Side-chain requirements for a nanobody against a DUF732 domain-containing protein

The target is a DUF732 domain-containing protein from Corynebacterium variabile.

Target sequence: MDGVYADMLQDEGIDVTAGDIARASTAVCDAFDGGAGQGEALGIVEETTGATGWQATRILQAGVLSRCSQYVDSTY

Starting nanobody sequence: QVQLVESGGSLVQPGGSLRLSCAASGRTSSIGVMGWFRQAPGKEREFVAAINVSDGTINYADSAKGRFTLSRDNTKNTVYLQMNSLKPDDTAVYYCAAFVIDREGGKRRLSEYWGQGTQVTVSS

All structures and outcomes here are computed rather than measured, so every effect on binding is a prediction.

The swap F99→M, in the binder's CDR3, ranks worse than the starting design. The phenylalanine ring rests against target L65 and V72, whereas the methionine variant cannot be placed reliably on the target. Methionine is also hydrophobic, which suggests that this patch prefers a flat, rigid ring to a flexible chain. The starting sequence remains the working design.

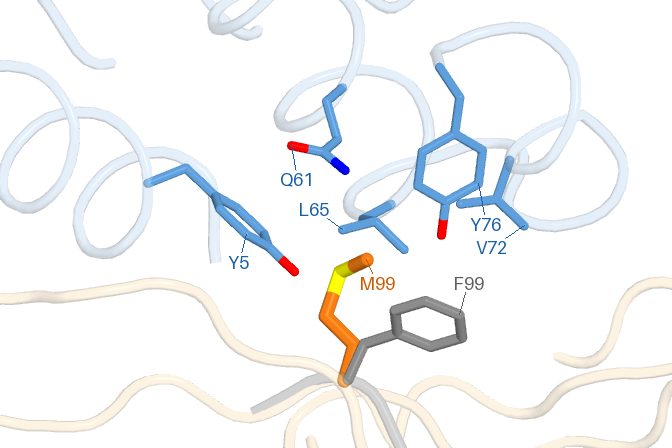
F99→M laid onto the earlier pose, with the old side chain in gray, the new one in orange and target Y5, Q61, L65, V72 and Y76 in blue. Only one of the repeated predictions is pictured each time, with dashes for its possible hydrogen bonds; only those that persist from model to model count as bonds in the text.

With V100→A, also in CDR3, the design ranks far better and becomes the working design. Neither valine nor alanine keeps a steady contact with the target, but the neighboring binder residue I101 adds target M8 to its contacts with V4 and Y5. The benefit is probably indirect, with the smaller side chain letting the loop settle against the target helix.

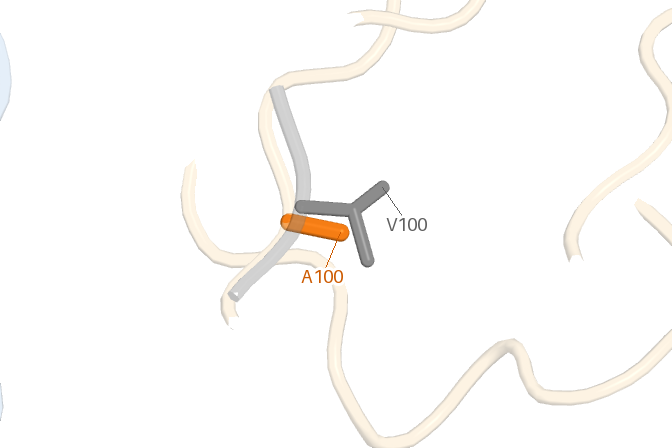
V100→A, with no target residue near enough to be drawn.

The modelled interface deteriorates sharply with F99→S/E112→Q. In the working design, binder F99 covers target L65 and V72, while E112 in CDR3 lies against target Y76 and hydrogen-bonds to it. The variant has no dependable binding geometry. Serine removes the hydrophobic ring and glutamine removes a charge, and their effects cannot be separated.

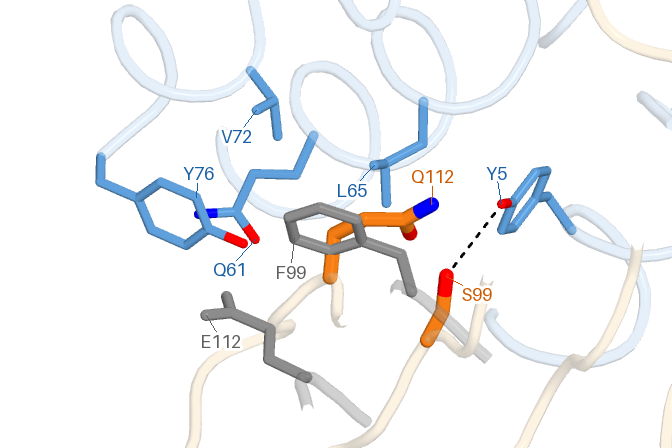
F99→S/E112→Q beside target Y5, Q61, L65, V72 and Y76.

S54→F/I101→E ranks far worse than the working design. Binder S54 in CDR2 normally meets target M1, and I101 sits among target V4, Y5 and M8, but the variant's position is uncertain. A carboxylate would plausibly be costly on that largely nonpolar surface, although a bulky ring at position 54 could also interfere.

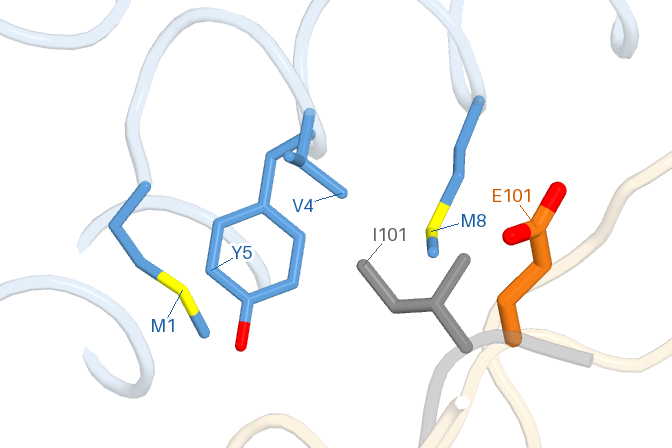
I101→E with target M1, V4, Y5 and M8.

Combining F99→K/R108→H makes the modelled interface deteriorate greatly. Binder R108 in CDR3 ordinarily lies along target D7, M8 and D11, forms salt bridges with the aspartates and hydrogen-bonds to D11 through its backbone. No convincing complex emerges after the swaps. Histidine is shorter and mostly uncharged, so it seems a poor partner for the acidic patch, while lysine at 99 would bring a charge to a hydrophobic site. Either could account for the loss.

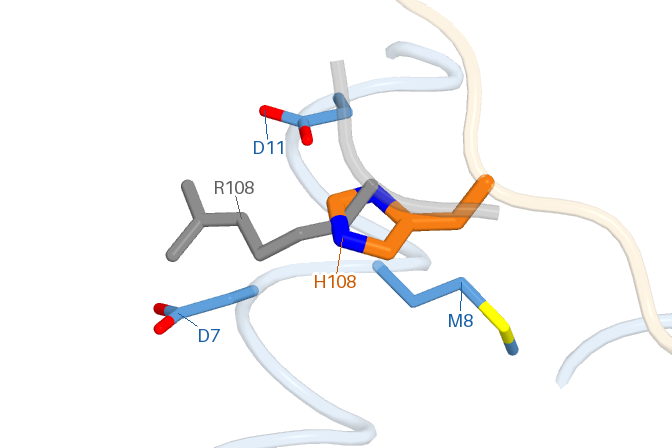
R108→H facing target D7, M8 and D11.

The design carrying N59→R/R109→G ranks far worse. Binder N59 in CDR2 hydrogen-bonds to S69 and Q70 in a target loop, while R109 in CDR3 only grazes target M8. With both replaced, the nanobody has no well-defined placement. Arginine may be too long for the polar site that asparagine fits, and glycine may loosen CDR3.

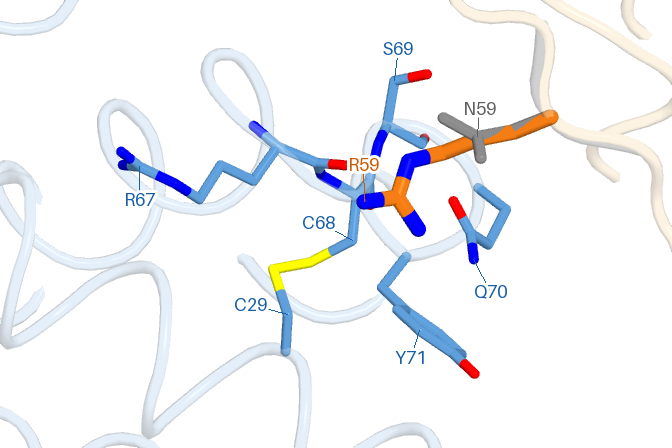
N59→R laid onto the earlier pose, near target C29 and R67 through Y71.

With G32→L/V53→S, the modelled interface improves greatly, and both swaps enter the working design. Binder G32 in CDR1 only brushes target M1, whereas leucine reaches V4 and Y5; binder I101 meanwhile gives up its contact with Y5. Position 53 in CDR2 has no lasting contact before or after. Added hydrophobic coverage of the target helix is the likelier explanation, though neither swap is tested alone.

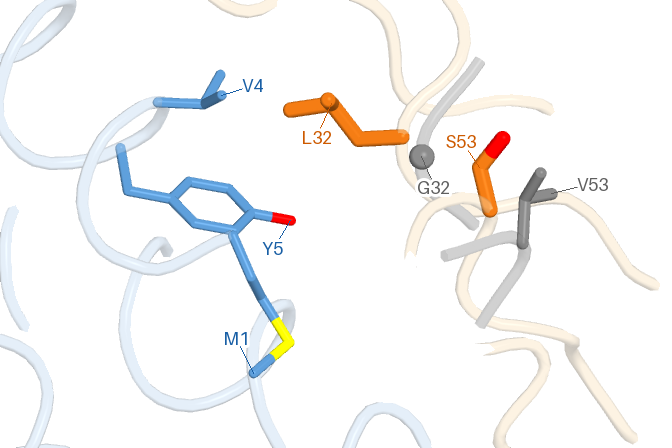
G32→L/V53→S with target M1, V4 and Y5.

F99→Y/G106→K ranks about the same as the working design and is not carried forward. Tyrosine preserves the contacts with target L65 and V72 and adds a hydrogen bond to target Y76, without a net gain for the pair. Position 106 in CDR3 stays at the fringe of target D11 as either glycine or lysine. The result fits the idea that position 99 needs an aromatic ring and can accommodate a hydroxyl on it.

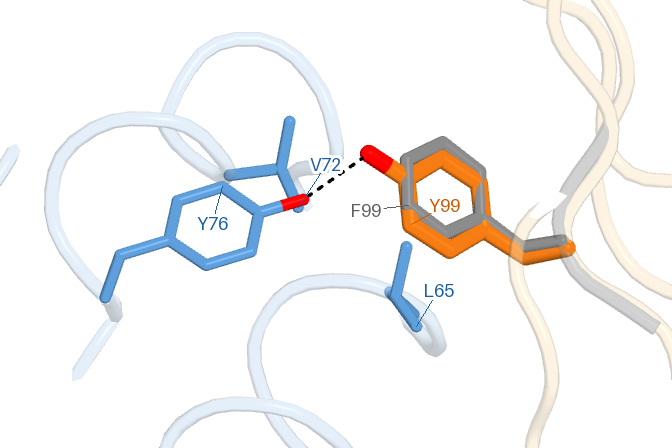
F99→Y beside target L65, V72 and Y76.

On its own, N59→G ranks far worse. The binder's asparagine now hydrogen-bonds to target S69 and leans on Q70, and without it the model finds no trustworthy arrangement of the complex. This single swap shows that the position matters, probably because the amide secures the target loop, although glycine's backbone flexibility may contribute.

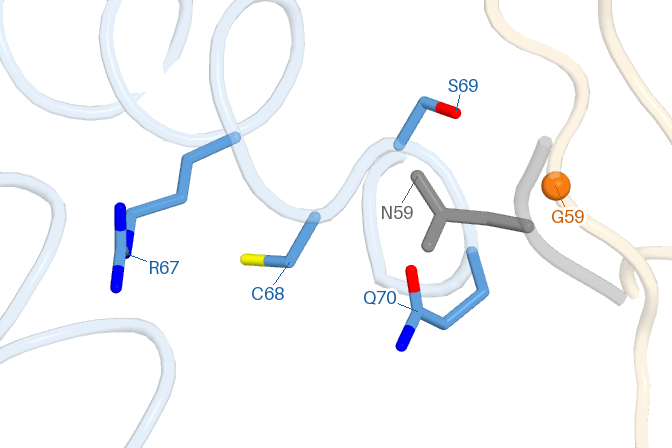
N59→G next to target R67, C68, S69 and Q70.

Under L110→P/E112→W, the modelled interface deteriorates severely. Binder L110 in CDR3 spans target M8, Q61 and L65, but proline retains only M8. Tryptophan at 112 lies on target L65, and the glutamate's interactions with Y76 disappear. The changes spread further: binder F99 moves from target V72 to Y5 and M8, framework F47 picks up V72, and framework R45 loses its salt bridge to target D73. The interface appears to shift as a whole, with new contacts that do not compensate for the old.

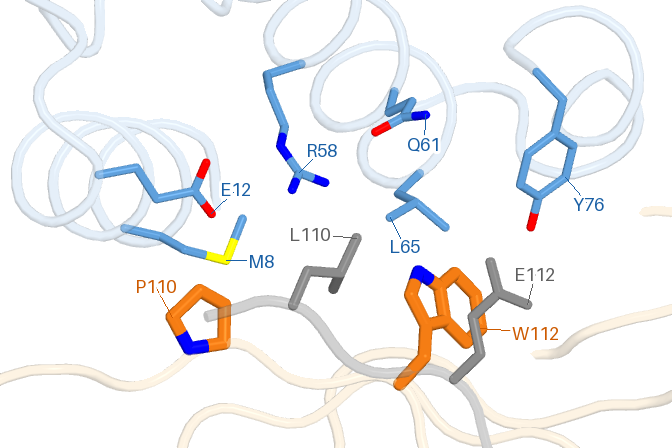
L110→P/E112→W among target M8, E12, R58, Q61, L65 and Y76.

The pair I101→L/G106→A ranks far worse. Leucine touches target M8 as isoleucine does, and alanine is as marginal to target D11 as glycine, so the contacts do not explain the result. The shape of CDR3 may depend on isoleucine's branching or on glycine's backbone freedom.

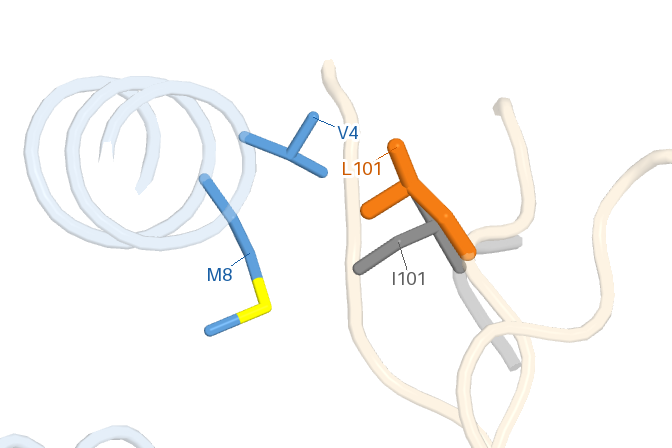
I101→L with target V4 and M8.

Introducing K107→Y/L110→W gives a design that ranks far worse. Before the swaps, binder K107 in CDR3 lies against target D11, and L110 against M8, Q61 and L65; afterwards the complex is too uncertain to assign contacts. Tryptophan may overfill the leucine's site, and tyrosine removes a positive charge beside an acidic residue.

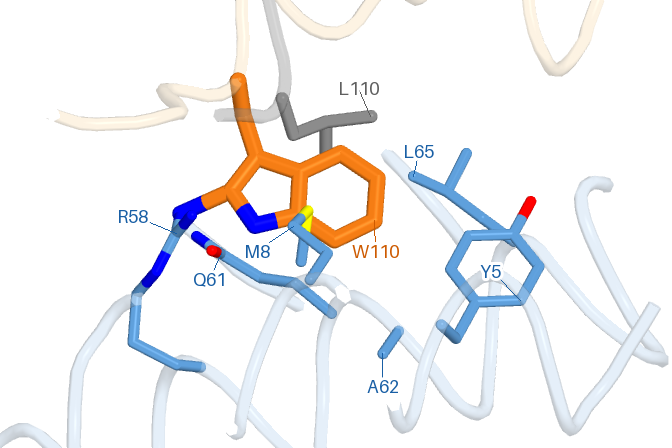
L110→W surrounded by target Y5, M8, R58, Q61, A62 and L65.

The modelled interface deteriorates sharply with L110→T alone. The leucine's contacts with target M8, Q61 and L65 give way to a complex with no reliable geometry. Threonine is shorter and more polar, so it probably cannot cover the same helical surface. Excess bulk is therefore not the only apparent hazard at this position.

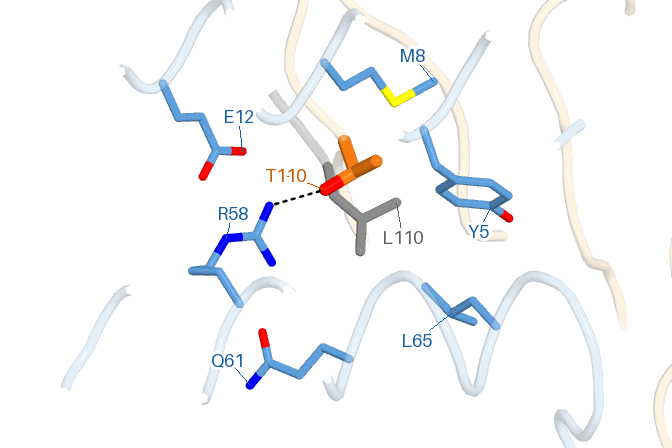
L110→T near target Y5, M8, E12, R58, Q61 and L65.

F99→G/L110→F ranks far worse than the working design. Both original binder side chains touch target L65, and replacing them leaves the nanobody without a credible placement. A ring at 110 evidently does not make up for the ring removed from 99, though this pair cannot show whether phenylalanine at 110 would be tolerated alone.

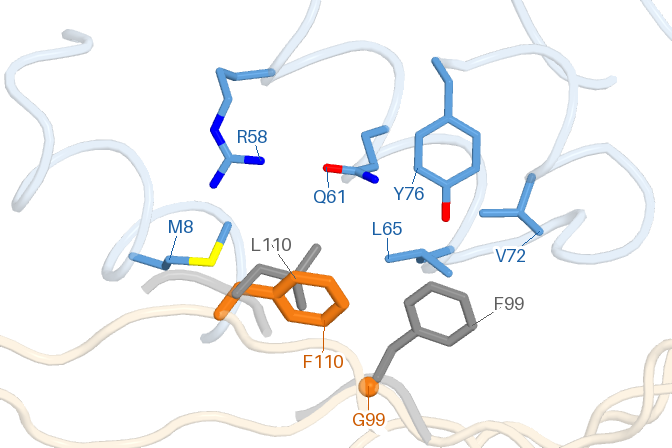
F99→G/L110→F laid onto the earlier pose, with target M8, R58, Q61, L65, V72 and Y76.

With F99→V/E112→Y, the design ranks far worse. The contacts of binder F99 with target L65 and V72, and of binder E112 with target Y76, can no longer be traced in the poorly defined complex. Valine is nonpolar but may lack the necessary reach, and tyrosine may not reproduce the glutamate's hydrogen bond.

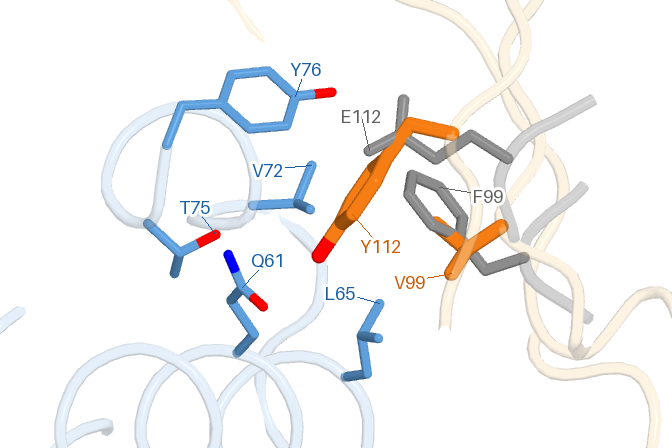
F99→V/E112→Y beside target Q61, L65, V72, T75 and Y76.

The design carrying S54→G/S111→Y ranks better and becomes the working design. Glycine at 54 keeps only a faint contact with target M1, and position 111 in CDR3 has no consistent contact as serine or tyrosine. Elsewhere, binder N59 gains a hydrogen bond to the backbone of target R67, binder I101 regains target Y5, and binder L110 loses target M8. A small readjustment of the loops may underlie the gain, which cannot be assigned to either swap.

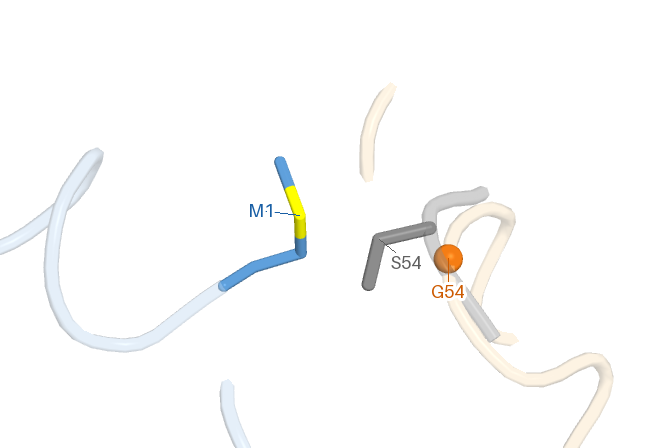
S54→G next to target M1.

F99→I causes the modelled interface to deteriorate greatly. Where the binder's phenylalanine covers target L65 and V72, isoleucine yields no dependable fit. Together with the methionine result, this single swap argues that hydrophobicity is insufficient here and that the broad aromatic face matters.

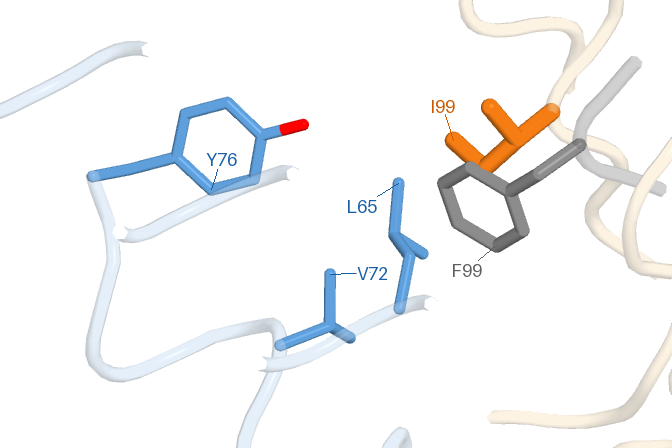
F99→I with target L65, V72 and Y76.

L32→Q/A100→V ranks far worse. Binder L32 now rests on target M1 and Y5, whereas the polar glutamine only skims V4 and Y5. Position 100 still makes no steady contact, but valine reverses a swap that was strongly favorable by itself. Lost hydrophobic contact and a less suitable CDR3 shape may both contribute.

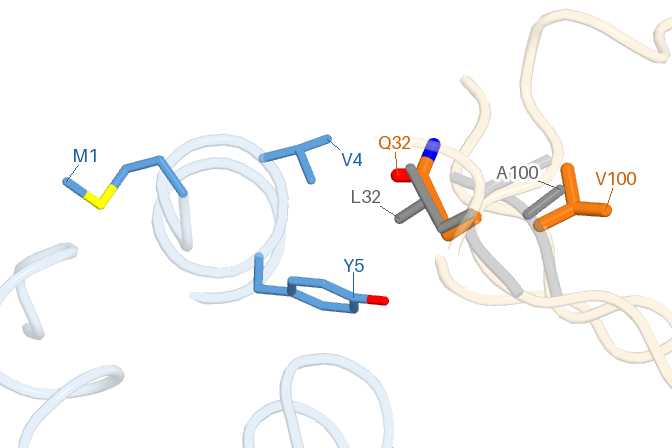
L32→Q/A100→V with target M1, V4 and Y5.

The best design overall carries G32→L/V53→S/S54→G/V100→A/S111→Y. It ranks far better than the starting nanobody, and its interface is predicted with confidence.

Final sequence: QVQLVESGGSLVQPGGSLRLSCAASGRTSSILVMGWFRQAPGKEREFVAAINSGDGTINYADSAKGRFTLSRDNTKNTVYLQMNSLKPDDTAVYYCAAFAIDREGGKRRLYEYWGQGTQVTVSS

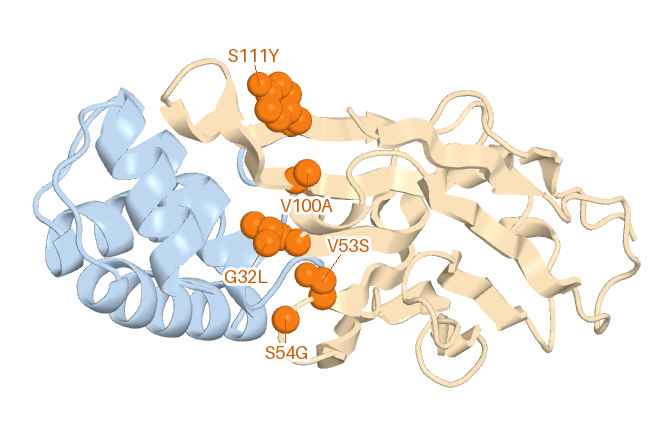
The whole final complex, with the target in pale blue, the binder in pale orange and the side chains that differ from the start as orange spheres.

The predictions favor a binder that covers the target's nonpolar surface with closely fitted side chains. Binder position 99 calls for an aromatic ring against target L65 and V72, either phenylalanine or apparently tyrosine. Leucine suits position 110 against target Q61 and L65, with binder V33 also meeting L65. Binder L32 and I101 together cover target M1, V4, Y5 and M8, although the evidence for each comes from paired swaps.

Around this core, the favored polar contacts join binder N59 to target R67 and S69, binder R108 to target D7 and D11, and binder E112 to target Y76. Of these, only the asparagine is tested alone. The hydrogen bond from binder N52 to the backbone of target S66 is also present in the best design, as are the framework contacts of F37, R45 and F47 with the target loop from S69 to D73, but these positions are never varied.

Away from direct contact, the predictions prefer alanine to valine at binder position 100 and favor G54 together with Y111. They disfavor nonaromatic residues at 99, glycine at 59 and threonine at 110. Less directly, they also count against proline or large rings at 110, a charge at 101, a polar residue at 32 and the loss of arginine at 108.